Biochemist: The target is the phage virion morphogenesis (putative tail completion) protein from Desulfobacula phenolica.

Target sequence: MPEHEPYYIYDDSDLQGLFKRYIAKFGNLQPATEIIGDIIQTSILRNFEEGGRPEAWQDLADSTKKQRKKKGKWPGQILVVSGTRGGLISSISYDAMPDKVVFVANKPYAAIHHFGGMACKGHKVEIPARPFMMILDEDWEEINAALNEFILEV

Starting minibinder: QYEFVLYIEISKDNGRIKITLKIEEKESDNEEEELKEYKEYLKDLNPDIDDDDDFYVEVKQPPPKKIKFKNQ

Structural biologist: All structures and binding changes here are computed predictions, not observations.

Biochemist: Would the mutations I23->V, Y41->F and K65->V improve on the starting design?

Structural biologist: Yes, an improvement is predicted, and this becomes the parent. On the binder's helix, Y41 touches target V81 and H113; F41 adds L79, L88 and Y109. Losing the hydroxyl plausibly suits that hydrophobic patch. V23 and V65 only graze the target, but no single mutation can claim the gain.

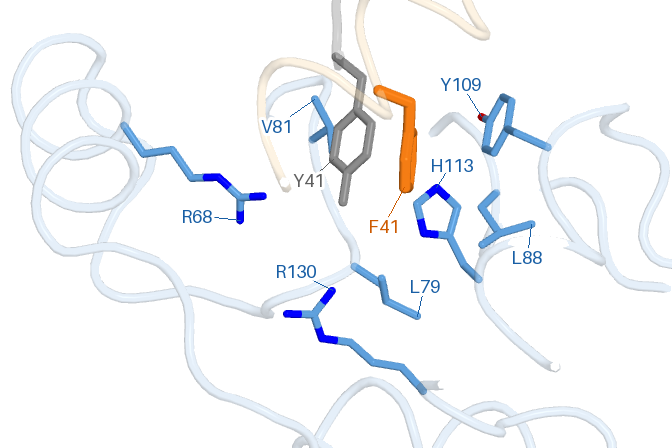
Y41->F near target L79, V81, L88, Y109 and H113, with the old side chain gray, the new one orange and target residues blue. Only one of the repeated predictions is pictured each time, with dashes for its possible hydrogen bonds; the text counts only contacts that most of the models share.

Biochemist: Is I17->Y expected to bind less well than the parent?

Structural biologist: Yes, weaker binding is predicted. In the second strand, I17 sits against target Y10, F19 and W140. Tyrosine keeps only F19, and its backbone hydrogen bond moves from target Y10 to Q16. The ring seems too bulky, shifting the strand pairing.

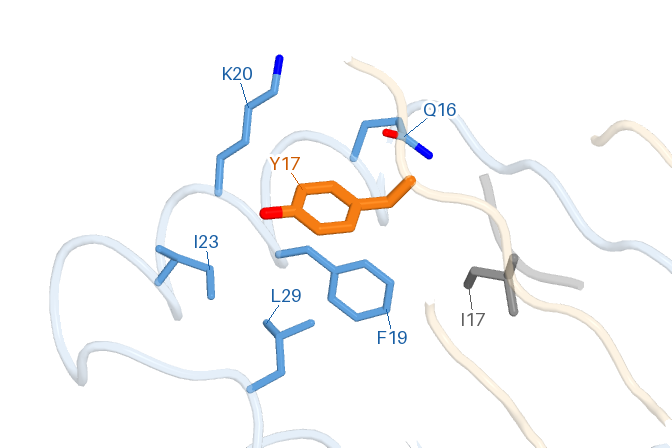
I17->Y near target Q16 and F19, with the old binder laid onto the new pose.

Biochemist: Would F4->L, I17->Y and I19->F leave binding unaffected?

Structural biologist: No, predicted binding drops. L4 keeps most of phenylalanine's contacts, but the second strand slips again: binder F19 pairs with target Y10, whereas I19 pairs with Y8. I17->Y hurts on its own, so it may account for the loss.

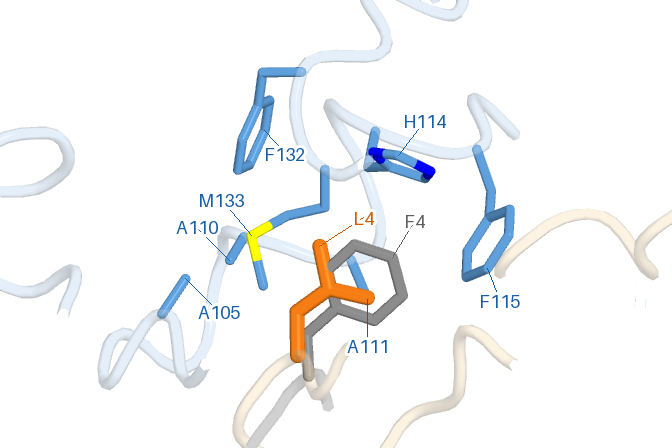
F4->L among target A110, H114, F115, F132 and M133.

Biochemist: Is binding diminished with R16->V?

Structural biologist: No, it is predicted to hold. Valine gives up the salt bridge to target D11 and only brushes I9, so that charge pair appears dispensable.

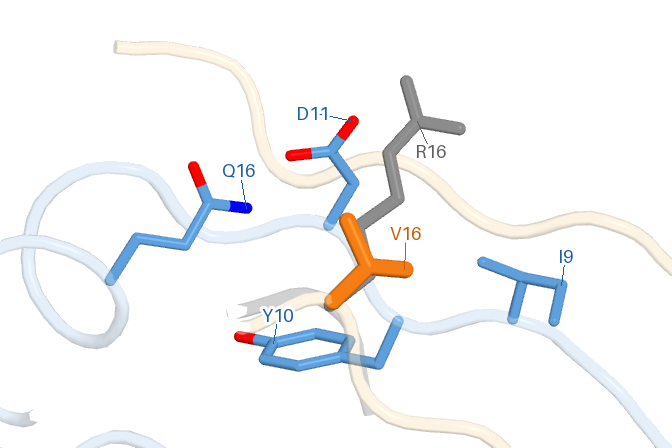
R16->V beside target I9 and D11.

Biochemist: Does F4->I loosen the binder's hold?

Structural biologist: No, the modelled hold is about the same. This first-strand position keeps its backbone bond to target A105 and contacts with A110, H114 and M133, while losing A111, F115 and F132. An aromatic ring seems unnecessary.

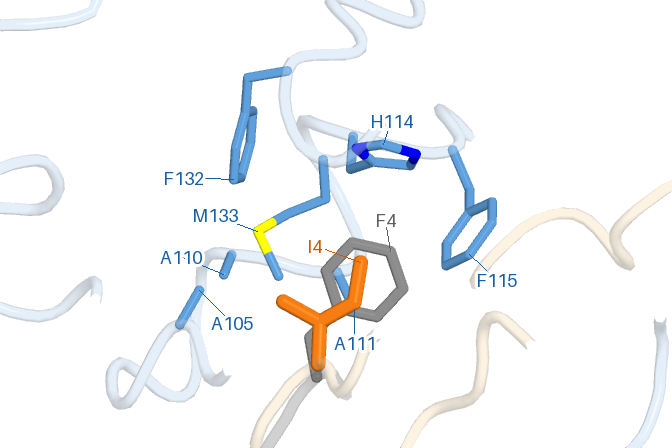
F4->I near target A110, H114 and M133.

Biochemist: Would I8->L, R16->K and N46->D improve on the parent?

Structural biologist: No, a large setback is predicted. K16 preserves the salt bridge, but L8 loses isoleucine's packing against target F103 and I135, and D46 leaves target I127. Either loss could matter; isoleucine's branching may fit the first strand better.

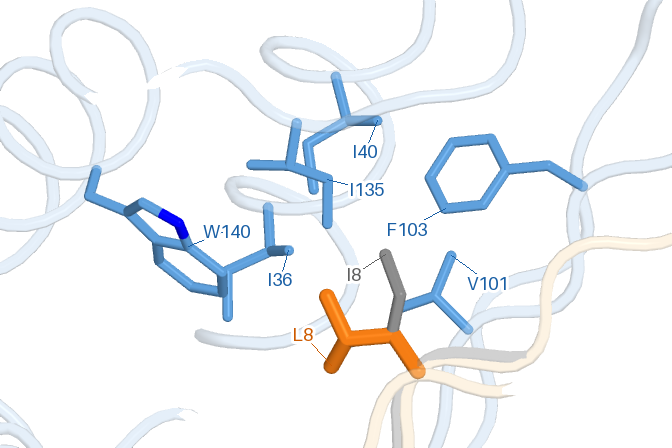
I8->L near target V101, F103 and I135.

Biochemist: Is weaker binding predicted for L6->R, F41->V and V65->A?

Structural biologist: Yes, it is predicted to be weaker. L6 lies on target F103 and M133. Arginine turns to H114, and its backbone pairs with target A105 instead of F103, shifting the first strand. A charge probably suits this hydrophobic site poorly. Meanwhile V41 loses target L79 and L88, and A65 touches P6 and Y7.

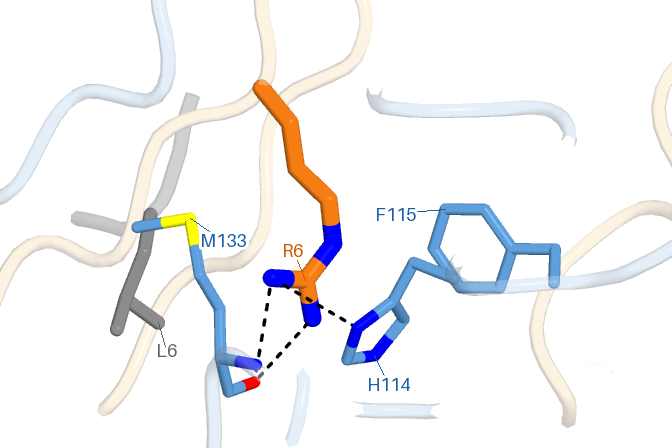
L6->R near target H114, F115 and M133, with the old binder laid onto the new pose.

Biochemist: Is binding unchanged by E34->L, E37->R and E58->Q?

Structural biologist: No, computed binding falls sharply. Positions 34 and 58 keep similar contacts, but E37's salt bridge to target K107 and hydrogen bond to Y109 vanish. Putting a positive charge near that lysine is the likeliest cause.

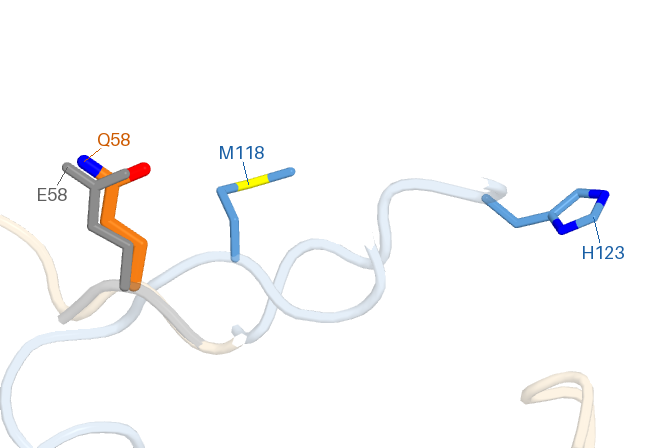
E58->Q near target M118 and H123.

Biochemist: Do I17->A, D48->Y and E58->F diminish binding?

Structural biologist: Yes, in the model. A17 keeps its backbone bond but loses the packing on target Y10, F19 and W140, presumably leaving a gap. The new rings at 48 and 58 gain no contacts in return.

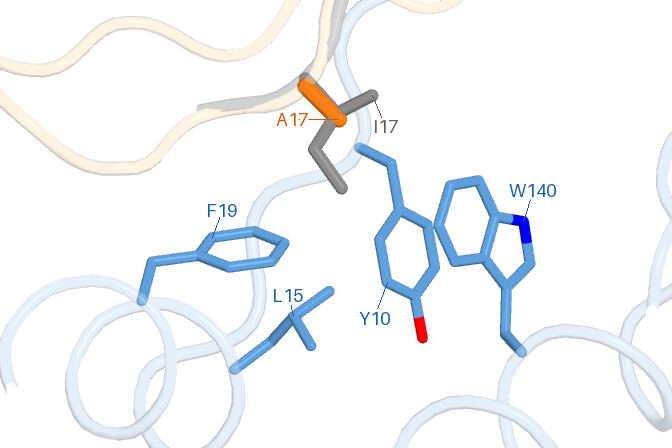
I17->A near target Y10, F19 and W140.

Biochemist: Do T20->N, F41->T and V59->M reduce the hold?

Structural biologist: No, the predicted hold is similar. N20 remains peripheral, M59 loses target F115, and T41 retains only V81 and Y109. New contacts in the binder's loop may compensate, but this cautions against treating F41 as essential.

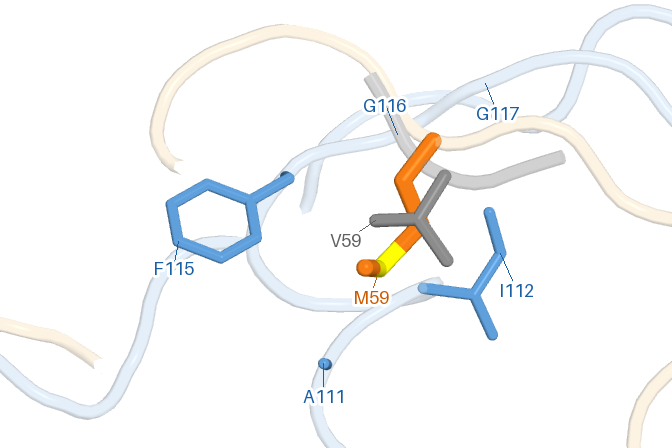
V59->M near target A111, I112 and F115.

Biochemist: Would P63->K be an improvement?

Structural biologist: No, it is predicted to be a lateral change. This loop proline has no lasting target contact, and lysine barely reaches target P6.

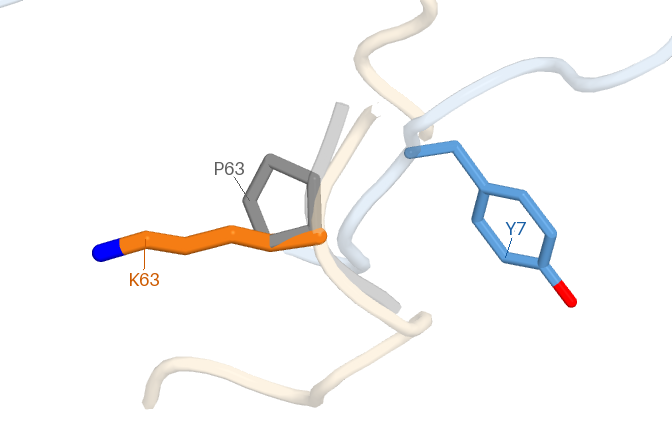
P63->K near target Y7.

Biochemist: Is the variant with E37->R, L45->M and P47->L expected to bind less well than the parent?

Structural biologist: Yes, much weaker binding is predicted. R37 again loses target K107 and Y109. M45 leaves target I78 and L79, L47 moves from A61 to V125 and I127, and binder F41 loses much of its patch. Both steps containing E37->R fare badly, though neither isolates it.

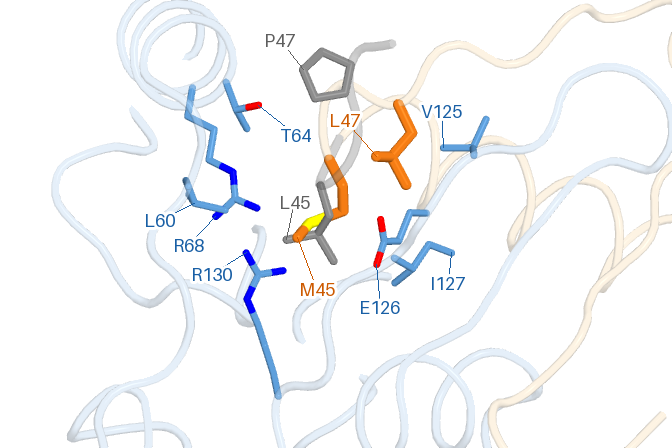
L45->M and P47->L near target T64, V125 and I127.

Biochemist: Would F4->L alone leave binding unaffected?

Structural biologist: No, predicted binding rises, making this the new parent. Leucine keeps the backbone bond to target A105 and, unlike isoleucine, still reaches F115 and F132 alongside A110, H114 and M133. It may fit more comfortably than phenylalanine, though the contacts alone don't explain the gain. Its benefit was apparently masked earlier by the accompanying mutations.

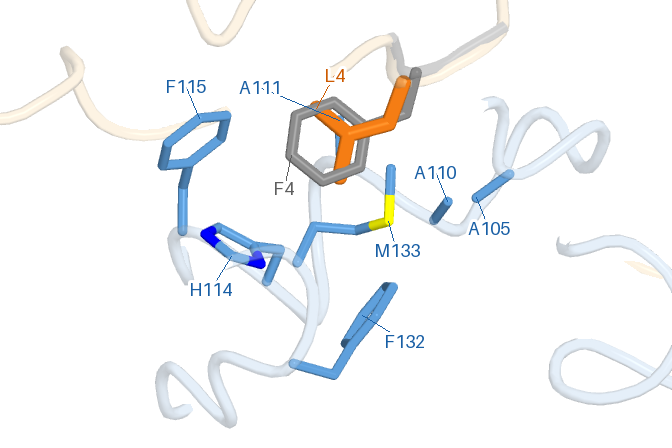
F4->L among target A110, H114, F115, F132 and M133.

Biochemist: Is binding diminished by E9->G, Y56->F and Q72->M?

Structural biologist: No, it is computed to be comparable. G9 largely leaves target K100, and F56 loses K121 while keeping its backbone bond to C120. Position 72 makes no steady contact either way. The lost contacts seem minor.

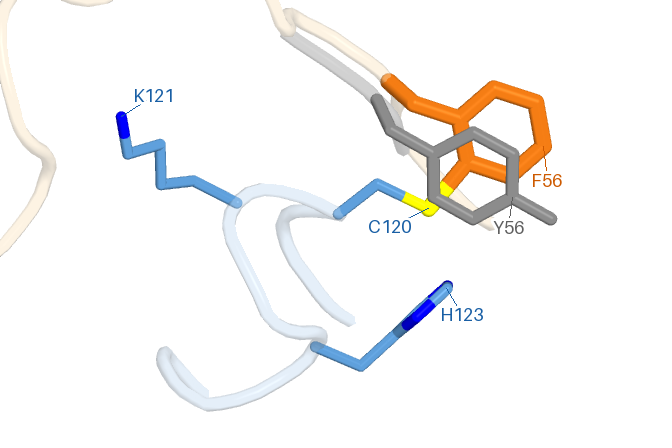
Y56->F near target C120 and K121.

Biochemist: Does Y2->T weaken the hold?

Structural biologist: No, the modelled hold barely changes. Tyrosine only skims target K107 and P108. Threonine adds a hydrogen bond to P108's backbone, but binder D53 loses bonds elsewhere, perhaps cancelling it.

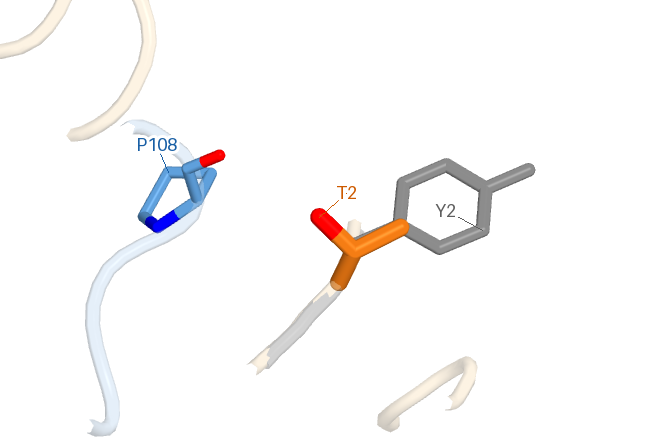
Y2->T beside target P108.

Biochemist: Would restoring isoleucine, V23->I, improve on the parent?

Structural biologist: No, a large setback is predicted. V23 merely grazes target A111 and F115, whereas I23 contacts Y7, H114, F115 and M133. But the second strand shifts, and binder I17 loses target Y10. Extra local contacts apparently cannot repay the disrupted pairing.

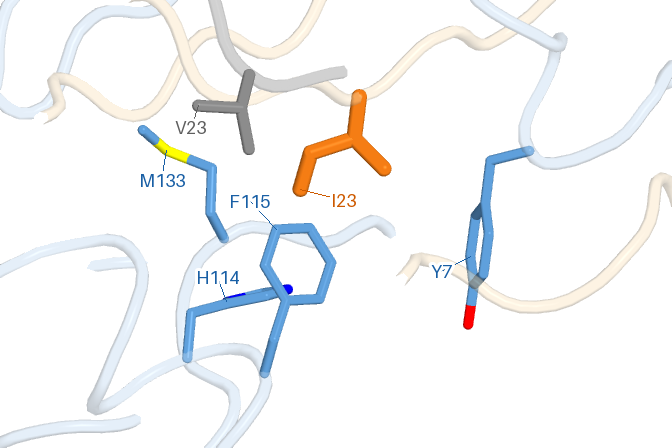
V23->I near target Y7, H114, F115 and M133, with the old binder laid onto the new pose.

Biochemist: Should G15->T, L21->Y and I49->E bind less well?

Structural biologist: Yes, far less well by prediction. Y21 keeps target H114 and F115 and hydrogen-bonds to M133's backbone, but loses leucine's backbone pairing with P6. In the loop, E49 abandons isoleucine's packing on target C120 and V125, while T15 touches Q16. Strand crowding and lost hydrophobic contact could both contribute.

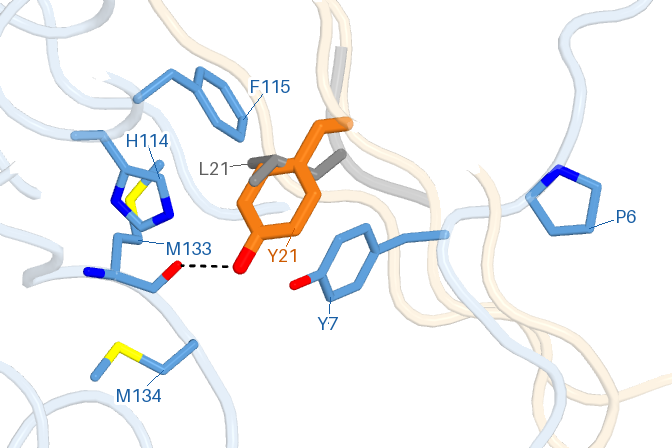
L21->Y near target P6, H114, F115 and M133.

Biochemist: Would Q1->F, L6->A and I17->M leave binding as it is?

Structural biologist: No, predicted binding drops. F1 and M17 keep their predecessors' partners, while A6 no longer packs on target F103. That points tentatively to position 6 needing more bulk.

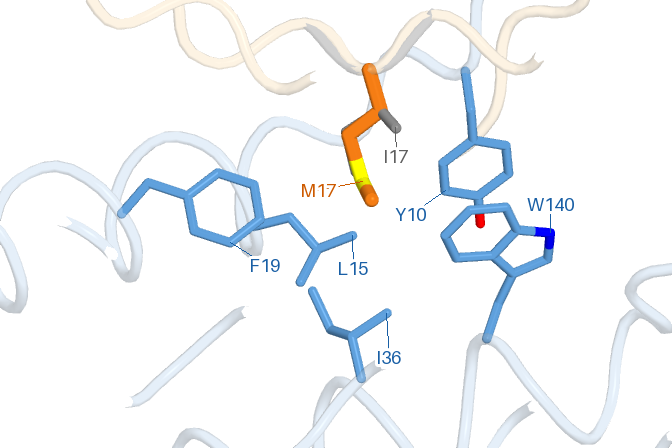
I17->M near target Y10, F19 and W140.

Biochemist: Is binding diminished with V5->A, V23->L and P47->D?

Structural biologist: Yes, greatly, in the model. D47 trades target A61 for hydrogen bonds to S63 and T64, and A5 largely loses V104. L23 pairs with target P6, while binder I17 loses its bond to Y10. This resembles the slip with isoleucine at 23, again implicating a larger side chain there.

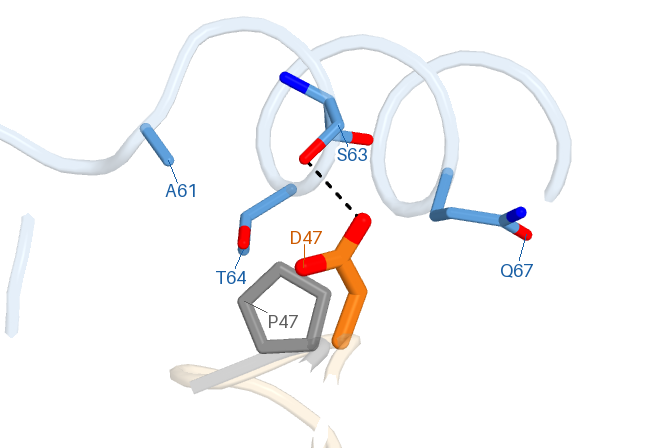
P47->D near target A61, S63 and T64.

Biochemist: Which design is best overall?

Structural biologist: The parent carrying F4->L, I23->V, Y41->F and K65->V. It is predicted to bind far better than the start, with a confidently modelled interface.

Final sequence: QYELVLYIEISKDNGRIKITLKVEEKESDNEEEELKEYKEFLKDLNPDIDDDDDFYVEVKQPPPVKIKFKNQ

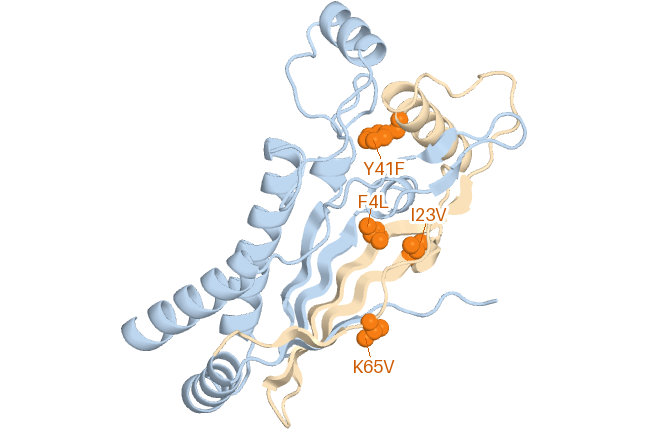
The final complex, target pale blue and binder pale orange, with side chains that differ from the start as orange spheres.

Biochemist: What does this target want from a binder?

Structural biologist: The predictions favor strands that stay in register with the target's: the binder's first along target D99 to A105, and its second along P6 to Y10. These carry medium-sized hydrophobic side chains: leucine at 4 against target F115, F132 and M133, L6 and I8 against F103, I17 and I19 against W140, and L21 against H114 and F115. Position 23 does best with the smaller valine.

On the helix, they favor an acidic residue at 37 facing target K107. F41 and L45 cover the patch around target L79, though 41 shows some tolerance. Binder positions 2, 16 and 63 also accept change.

Avoid tyrosine at 17 and enlarging 23. On evidence from combined mutations, also avoid arginine at 6 or 37, alanine at 6 or 17, and extra bulk at 19 or 21. Above all, the predictions favor preserving strand pairing over adding contacts.